The binder covers a mostly helical surface of a bacterial four helix bundle protein, where a hydrophobic patch lies among charged side chains and beside a stretch of exposed backbone. It is a nanobody, numbered sequentially along its chain and not by an antibody scheme. Every structure and binding outcome here comes from computation, not experiment.

Target sequence: MEEKKKIQRVEDFIVYQKAMKLFDDFINEDIGILKEHFGARELARQQIRSLDSICANMEEGYGRKAGKELKQFFRISRGSANESKGRYVRCRKFLTQEVVDKRVAQLNEIHAMLHSLIGKLSD

Starting binder: QLQLVESGGGLVQAGGSLRLSCTASGFTGVMGWFRQGPGKEREFVASISWTGDIIYYADSVKGRFTISRDNAKNTLYLQMNSLKSEDTAVYYCAAGAPVLLSEMLQPEEYDYWGKGTRVTVSS

Predicted structure:
Amino acid sequence: MEEKKKIQRVEDFIVYQKAMKLFDDFINEDIGILKEHFGARELARQQIRSLDSICANMEEGYGRKAGKELKQFFRISRGSANESKGRYVRCRKFLTQEVVDKRVAQLNEIHAMLHSLIGKLSD
Amino acid sequence: QLQLVESGGGLVQAGGSLRLSCTASGFTGVMGWFRQGPGKEREFVASISWTGDIIYYADSVKGRFTISRDNAKNTLYLQMNSLKSEDTAVYYCAAGAPVLLSEMLQPEEYDYWGKGTRVTVSS
């Protein structure tokens, strides 16, 4: 009856699983295309950092276990999701529109989940 | 206000198949199917994330039921194959914003519910 209240690991968060999958999608499917365009290399480098930041800030917030600090780190993750979304749009000249639309949808979901999670956390 | 409308229920012989549908306008959160058999508590059947990459099934239906969603048609599906008399129940469509993976199985985490569609499996 209390299984839903026991957070054993950051990996128990749905949004963390989605953020990790998105990072893998970028590495496995997108970065190789961007790296072939000189003008996109810096975009790819920055995208690694912002996509990783979504996951890393959730990990950092969870490691601190304090409600106020946890909430602040999740807000940073949400900001990194917005940054990553904007950068995917700017990658439209190198990636297909279909890929860009899919990644933006993934990031919109992550952002909405973080928004909801932050709202549920006490100050 | 999200409204969920189930359809596709009916009478079917054991071993048969049914496909349930649930329409929901514009919902981007987790959706699922629950069921309540005669004299039993409501139980989890299956759930699916917005992008379809996270899916859970109750052990009793694994391999026989398939959950899917078509976001362009705003429709959630449950394909039920190899039906058994134990599958006789009212099936409910549900939608919510659970935060933890374990919460995708918990009816308390779903904010919106359909009225249900009856499935009767005869021997």

In the starting model, the binder's CDR3 loop lays P98, V99, L100, L101 and M104 across the region around target F13 and I14. In CDR2, S49, T51 and D53 make polar contacts with target K18, while W50 rests on target E109. This is our first working design, and only a variant that outranks it takes its place.

## Design 1: positions 51 and 101

With T51->Y + L101->F, the binder is predicted to bind the target far less readily. Binder T51 hydrogen-bonds to target K18 and E109, while L101 pairs its backbone with target D12 and lies against I14 and Q17. Aromatic rings may be too bulky here, but the variant has no reliable placement, and neither swap can be singled out.

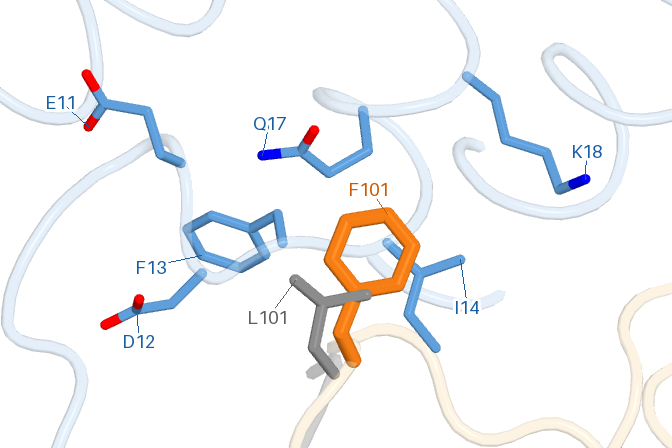
L101->F laid onto the earlier pose near target D12, I14 and Q17, with the old side chain gray, the new one orange and target residues blue. Only one of the repeated predictions is pictured each time, with dashes for its possible hydrogen bonds; the text goes by what most predictions agree on, which may be fewer bonds.

## Design 2: positions 102 and 103

For this binder, S102->D + E103->H is predicted to hinder binding. Neither original CDR3 residue holds a steady contact, and the variant's position is uncertain, so contacts do not explain the loss.

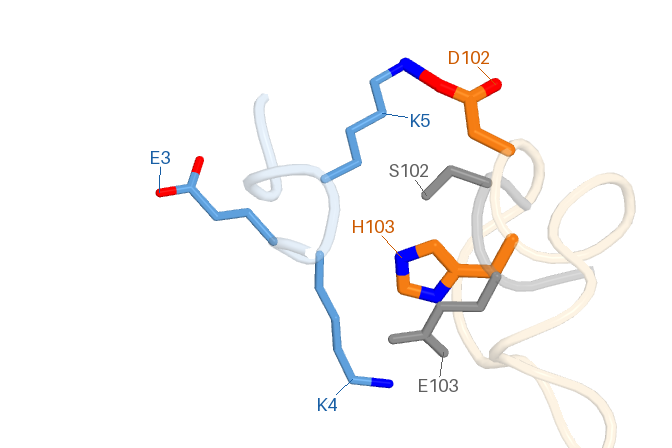
S102->D + E103->H near target E3, K4 and K5.

## Design 3: positions 99 and 101

After V99->H + L101->N, predicted affinity worsens sharply. Binder V99 sits against target F13, L117 and K120 and forms a backbone hydrogen bond with I14. The variant cannot be placed with confidence, but polar replacements for V99 and L101 plausibly make a poor cover for this largely nonpolar surface.

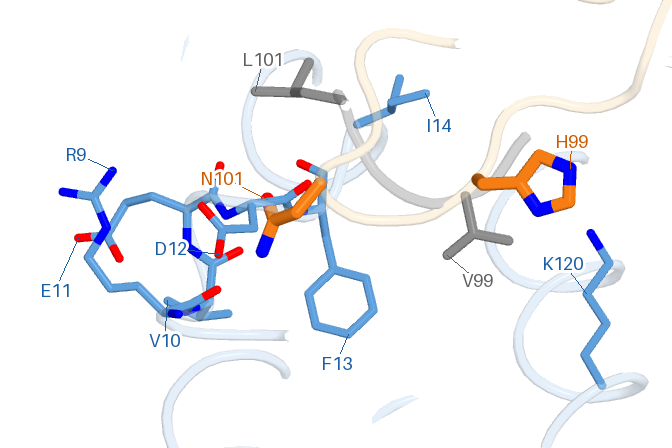
V99->H + L101->N laid onto the earlier pose near target D12, F13, I14 and K120.

## Design 4: position 29

The G29->L variant is expected to bind more tightly than the working design. Glycine at this CDR1 position has no lasting contact, whereas leucine reaches target A112 and M113, probably burying more nonpolar surface. Elsewhere, binder F27 now meets target A112, W50 gains a backbone hydrogen bond to target E109, and D53 settles against target K18. We carry L29 forward.

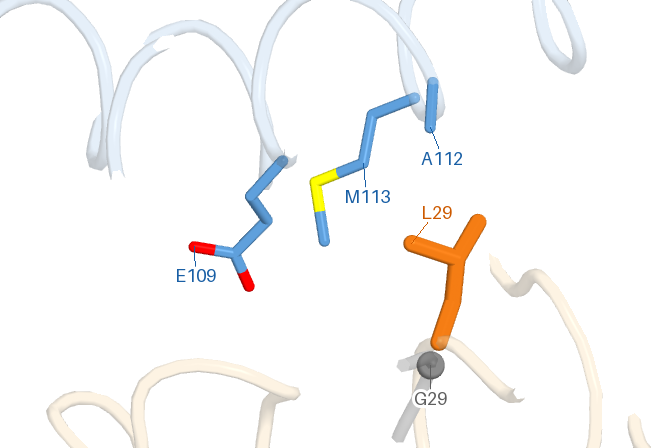
G29->L beside target E109, A112 and M113.

## Design 5: positions 29 and 109

The L29->V + E109->M variant probably binds much worse, by the prediction. This E109 is the binder's own and has no steady target contact at this stage. Valine may be too short to reach target A112 and M113 as leucine does, but no dependable pose emerges, and either swap could be responsible.

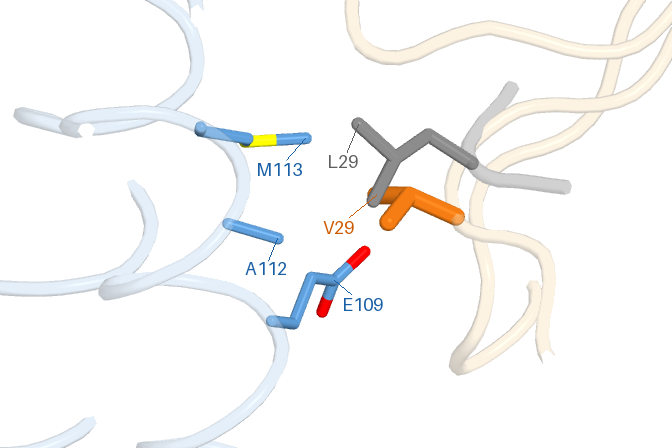
L29->V beside target E109, A112 and M113.

## Design 6: positions 100 and 101

With L100->Y + L101->H, the modelled binder engages the target far less readily. Binder L100 lies against target I7, D12 and F13, next to L101 on target I14 and Q17. The new contacts are uncertain, though rigid, more polar rings may fit this stretch less well than leucines.

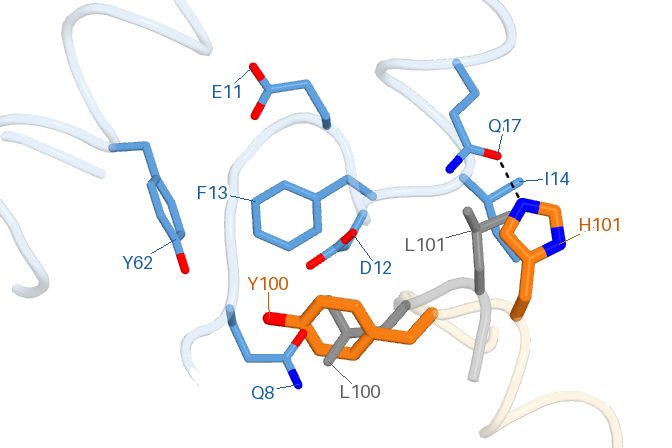
L100->Y + L101->H near target D12, F13, I14 and Q17.

## Design 7: positions 29 and 53

For this binder, L29->W + D53->A greatly hinders predicted binding. Binder D53 forms a salt bridge with target K18 and touches K21, although it also sits near the like charge of target E109. Alanine cannot keep that bridge, and tryptophan may crowd target A112 and M113. Both explanations are tentative, since the variant finds no convincing placement.

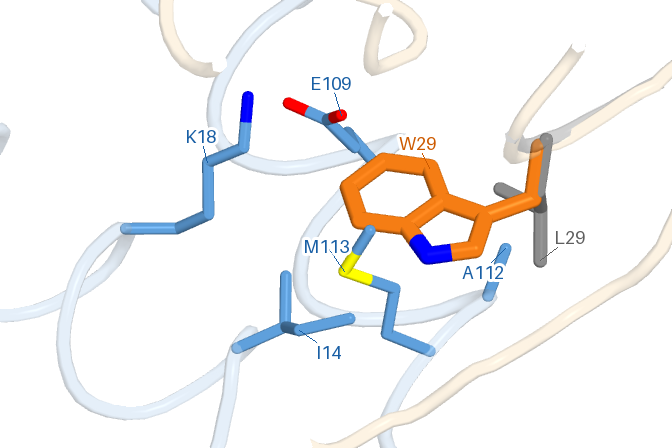
L29->W laid onto the earlier pose near target E109, A112 and M113.

## Design 8: positions 100 and 101

After L100->M + L101->H, computed affinity falls steeply. The leucines' contacts around target F13 and I14 give way to an unresolved pose. Histidine at binder position 101 has now fared badly beside both tyrosine and the more leucine-like methionine, which casts suspicion on it without isolating it.

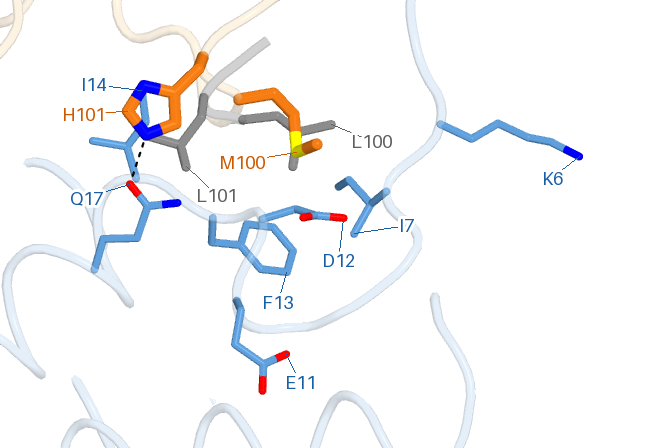
L100->M + L101->H near target I7, D12, F13, I14 and Q17.

## Design 9: position 30

The V30->I variant is expected to bind about as well as the working design. Valine only grazes target M113, while isoleucine, one carbon larger, rests against it. The added contact seems too small to matter alone, and the working design keeps V30.

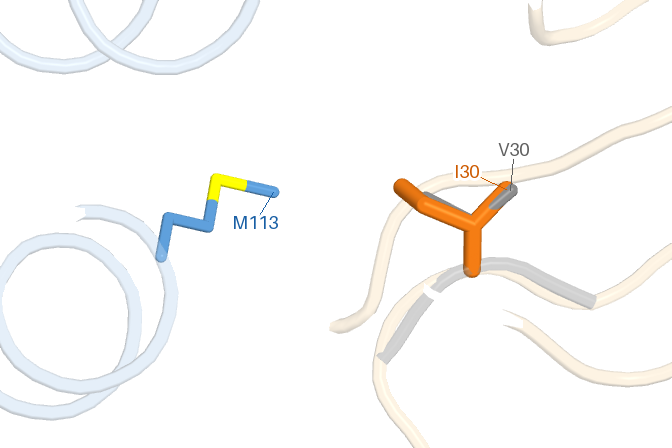
V30->I beside target M113.

## Design 10: positions 30 and 51

The V30->I + T51->S variant is predicted to bind better. Binder I30 again meets target M113. Serine keeps the hydrogen bond to target K18 but, in this model, gives up threonine's packing and hydrogen bonds with target E109. Binder D53 is no longer close to that glutamate, and binder I54 loses its contact with K18.

Since V30->I alone is neutral, the gain points to serine, at least alongside I30. Removing threonine's methyl group may let CDR2 settle with less repulsion between the acids. Both swaps enter the working design.

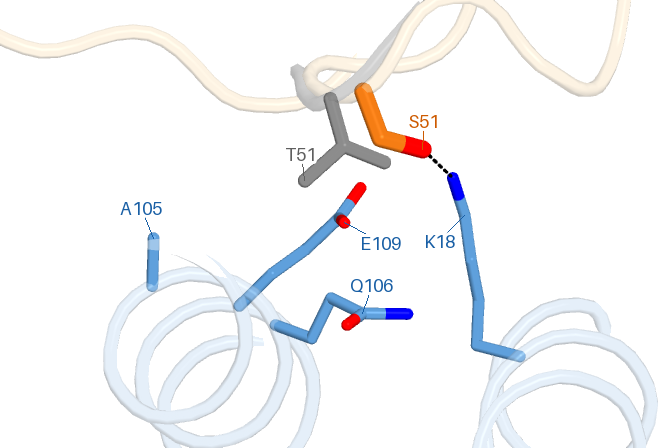
T51->S among target K18, A105, Q106 and E109.

## Design 11: positions 97 and 99

With A97->N + V99->L, the binder is predicted to bind more readily. Asparagine keeps alanine's backbone hydrogen bond to target K120, lies against M113 and S116, and hydrogen-bonds to S116 and the backbone of M113. Leucine preserves the backbone pairing with target I14 and the contact with L117, while extending to F13 and F74.

Binder D111 also gains a salt bridge with target K120, though L100 leaves target I7. New hydrogen bonds and fuller hydrophobic packing could each contribute, and we carry both swaps forward.

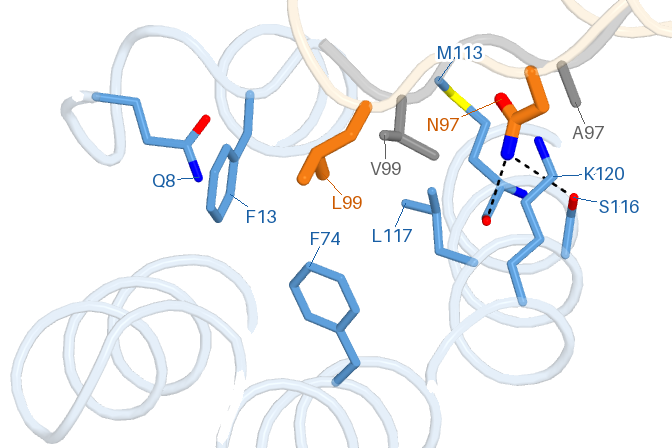
A97->N + V99->L among target F13, F74, M113, S116, L117 and K120.

## Design 12: positions 50 and 101

For this binder, W50->N + L101->I is computed to hinder binding severely. Tryptophan covers target A105 and E109; asparagine hydrogen-bonds to target K18 and E109 but leaves A105. Isoleucine retains the backbone bond to target D12 and contact with I14, yet loses leucine's packing against D12 and Q17.

The whole binder shifts, gaining contacts with target K4, I7 and K120 while its F27 and L29 come off the target's A112 and M113 patch. The new interactions apparently cannot repay the lost packing.

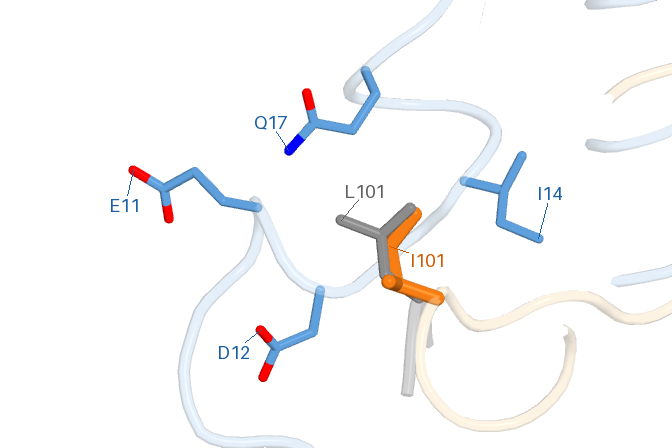
L101->I near target E11, D12, I14 and Q17.

## Design 13: position 53

After D53->N, predicted affinity is far worse. Asparagine is nearly the same size and shape as aspartate, but lacks the charge for a salt bridge with target K18. The variant has no trustworthy pose, yet this single swap suggests that negative charge is what matters beside target K18 and K21.

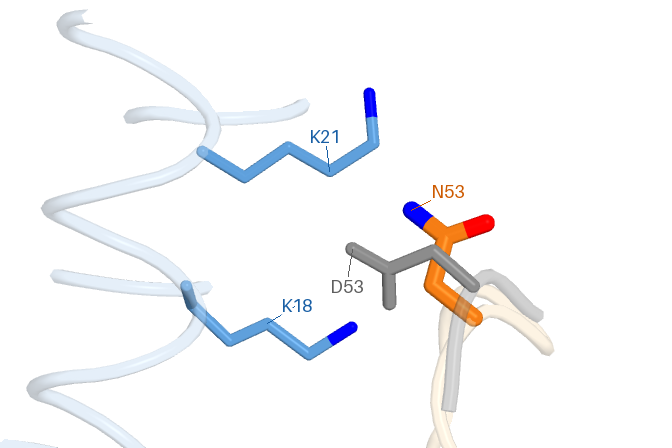
D53->N beside target K18 and K21.

## Design 14: positions 100 and 103

The L100->V + E103->M variant is expected to bind much less tightly than the working design. By now binder E103 forms a salt bridge with target K5, which methionine cannot make. Valine may also fall short of leucine's contacts with target D12 and F13. The pose is uncertain, and the effects cannot be separated.

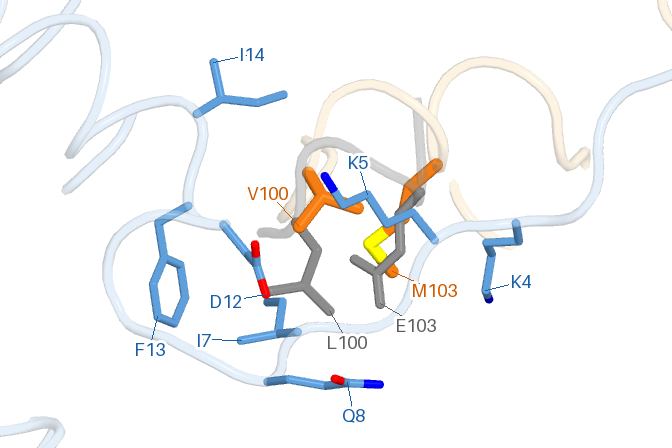
L100->V + E103->M near target K5, I7, D12 and F13.

## Design 15: position 30

The I30->L variant probably binds worse, according to the model. In the working design, isoleucine lightly brushes target I14 and M113, whereas leucine keeps no steady contact. The side chains are isomers, so the position of the branch may matter, although such faint contacts explain little.

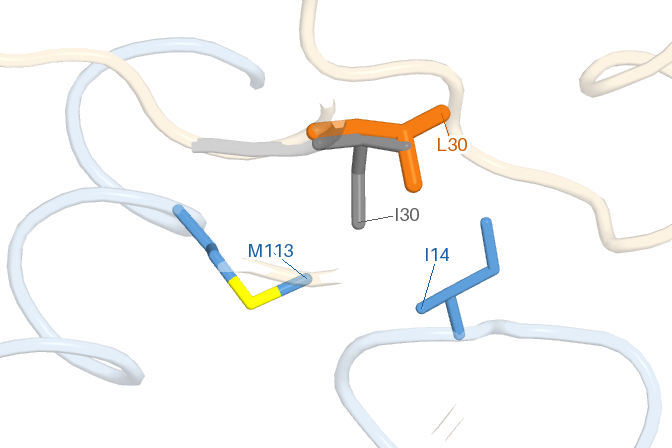
I30->L near target I14 and M113.

## Design 16: positions 51 and 99

With S51->T + V99 restored by L99->V, the binder is predicted to bind less readily. Binder S51 at this stage hydrogen-bonds to both target K18 and E109. Threonine adds contact with target Q106 and E109, but binder D53 again approaches that glutamate's like charge. Valine touches target K120 but loses F13 and F74.

Binder N97 also loses its hydrogen bonds to target M113 and S116, and D111 its salt bridge. This agrees with designs 10 and 11, without showing which reversal costs more.

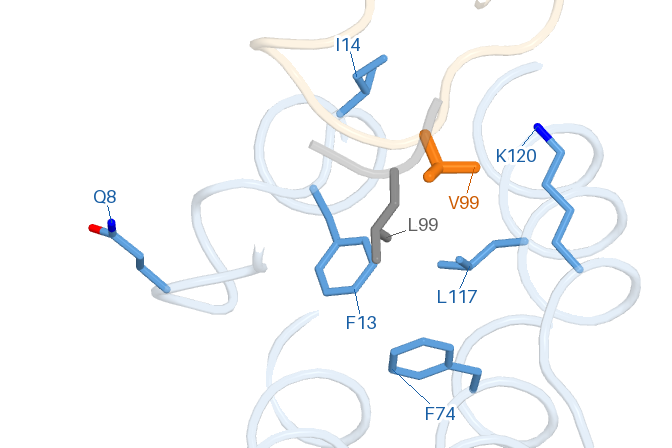
L99->V among target F13, I14, F74, L117 and K120.

## Design 17: position 99

For this binder, L99->F greatly hinders predicted binding. Phenylalanine keeps leucine's contacts with target F13, I14, F74 and L117, and also reaches I7. However, binder P98 comes off target I14, D53 loses its packing against target K18, and D111 loses its salt bridge with target K120. The ring may fit locally only by disturbing the rest of the interface.

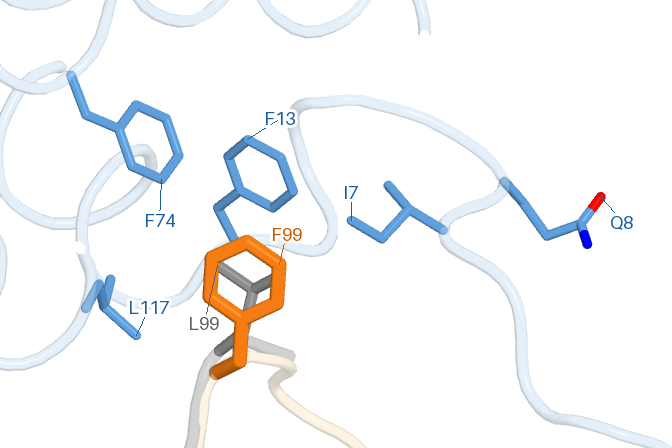
L99->F among target I7, F13, F74 and L117.

## What the target asks of a binder

The best of the series is design 11, carrying G29->L + V30->I + T51->S + A97->N + V99->L. Its predicted binding ranks far above the start, and its modelled interface is moderately confident.

Final binder: QLQLVESGGGLVQAGGSLRLSCTASGFTLIMGWFRQGPGKEREFVASISWSGDIIYYADSVKGRFTISRDNAKNTLYLQMNSLKSEDTAVYYCAAGNPLLLSEMLQPEEYDYWGKGTRVTVSS

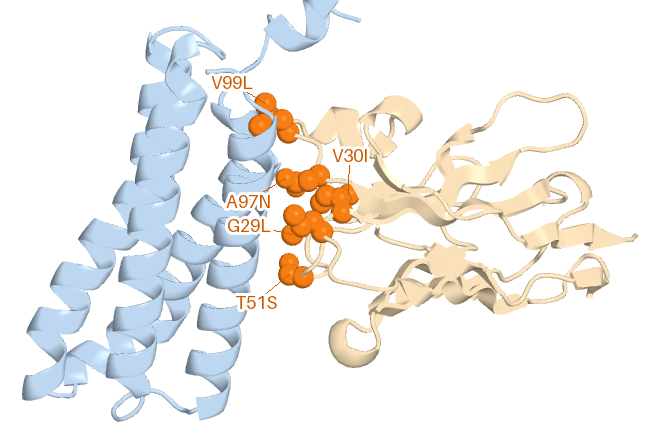
The final complex, with the target pale blue, the binder pale orange and side chains that differ from the start as orange spheres.

The predictions favor a CDR3 that pairs its backbone with target D12 and I14 and covers the neighboring surface with leucines at binder positions 99, 100 and 101. At 99, leucine appears to balance reach and bulk against target F13, F74 and L117. Every replacement at 100 or 101 fares badly, though always alongside another swap. Around target A112, M113 and S116, the favored binder has leucine at 29 for packing, isoleucine or valine at 30, and asparagine at 97 for hydrogen bonds, the last supported only together with L99.

Near target K18 and E109, the predictions favor a negative charge at binder position 53 and a small hydroxyl side chain at 51, with W50 retained for packing. Binder E103 and E109 pair with target K5 in the final model, and binder D111 with target K120. The clearest things to avoid are neutralizing D53, placing phenylalanine at 99 and, less severely, placing leucine at 30.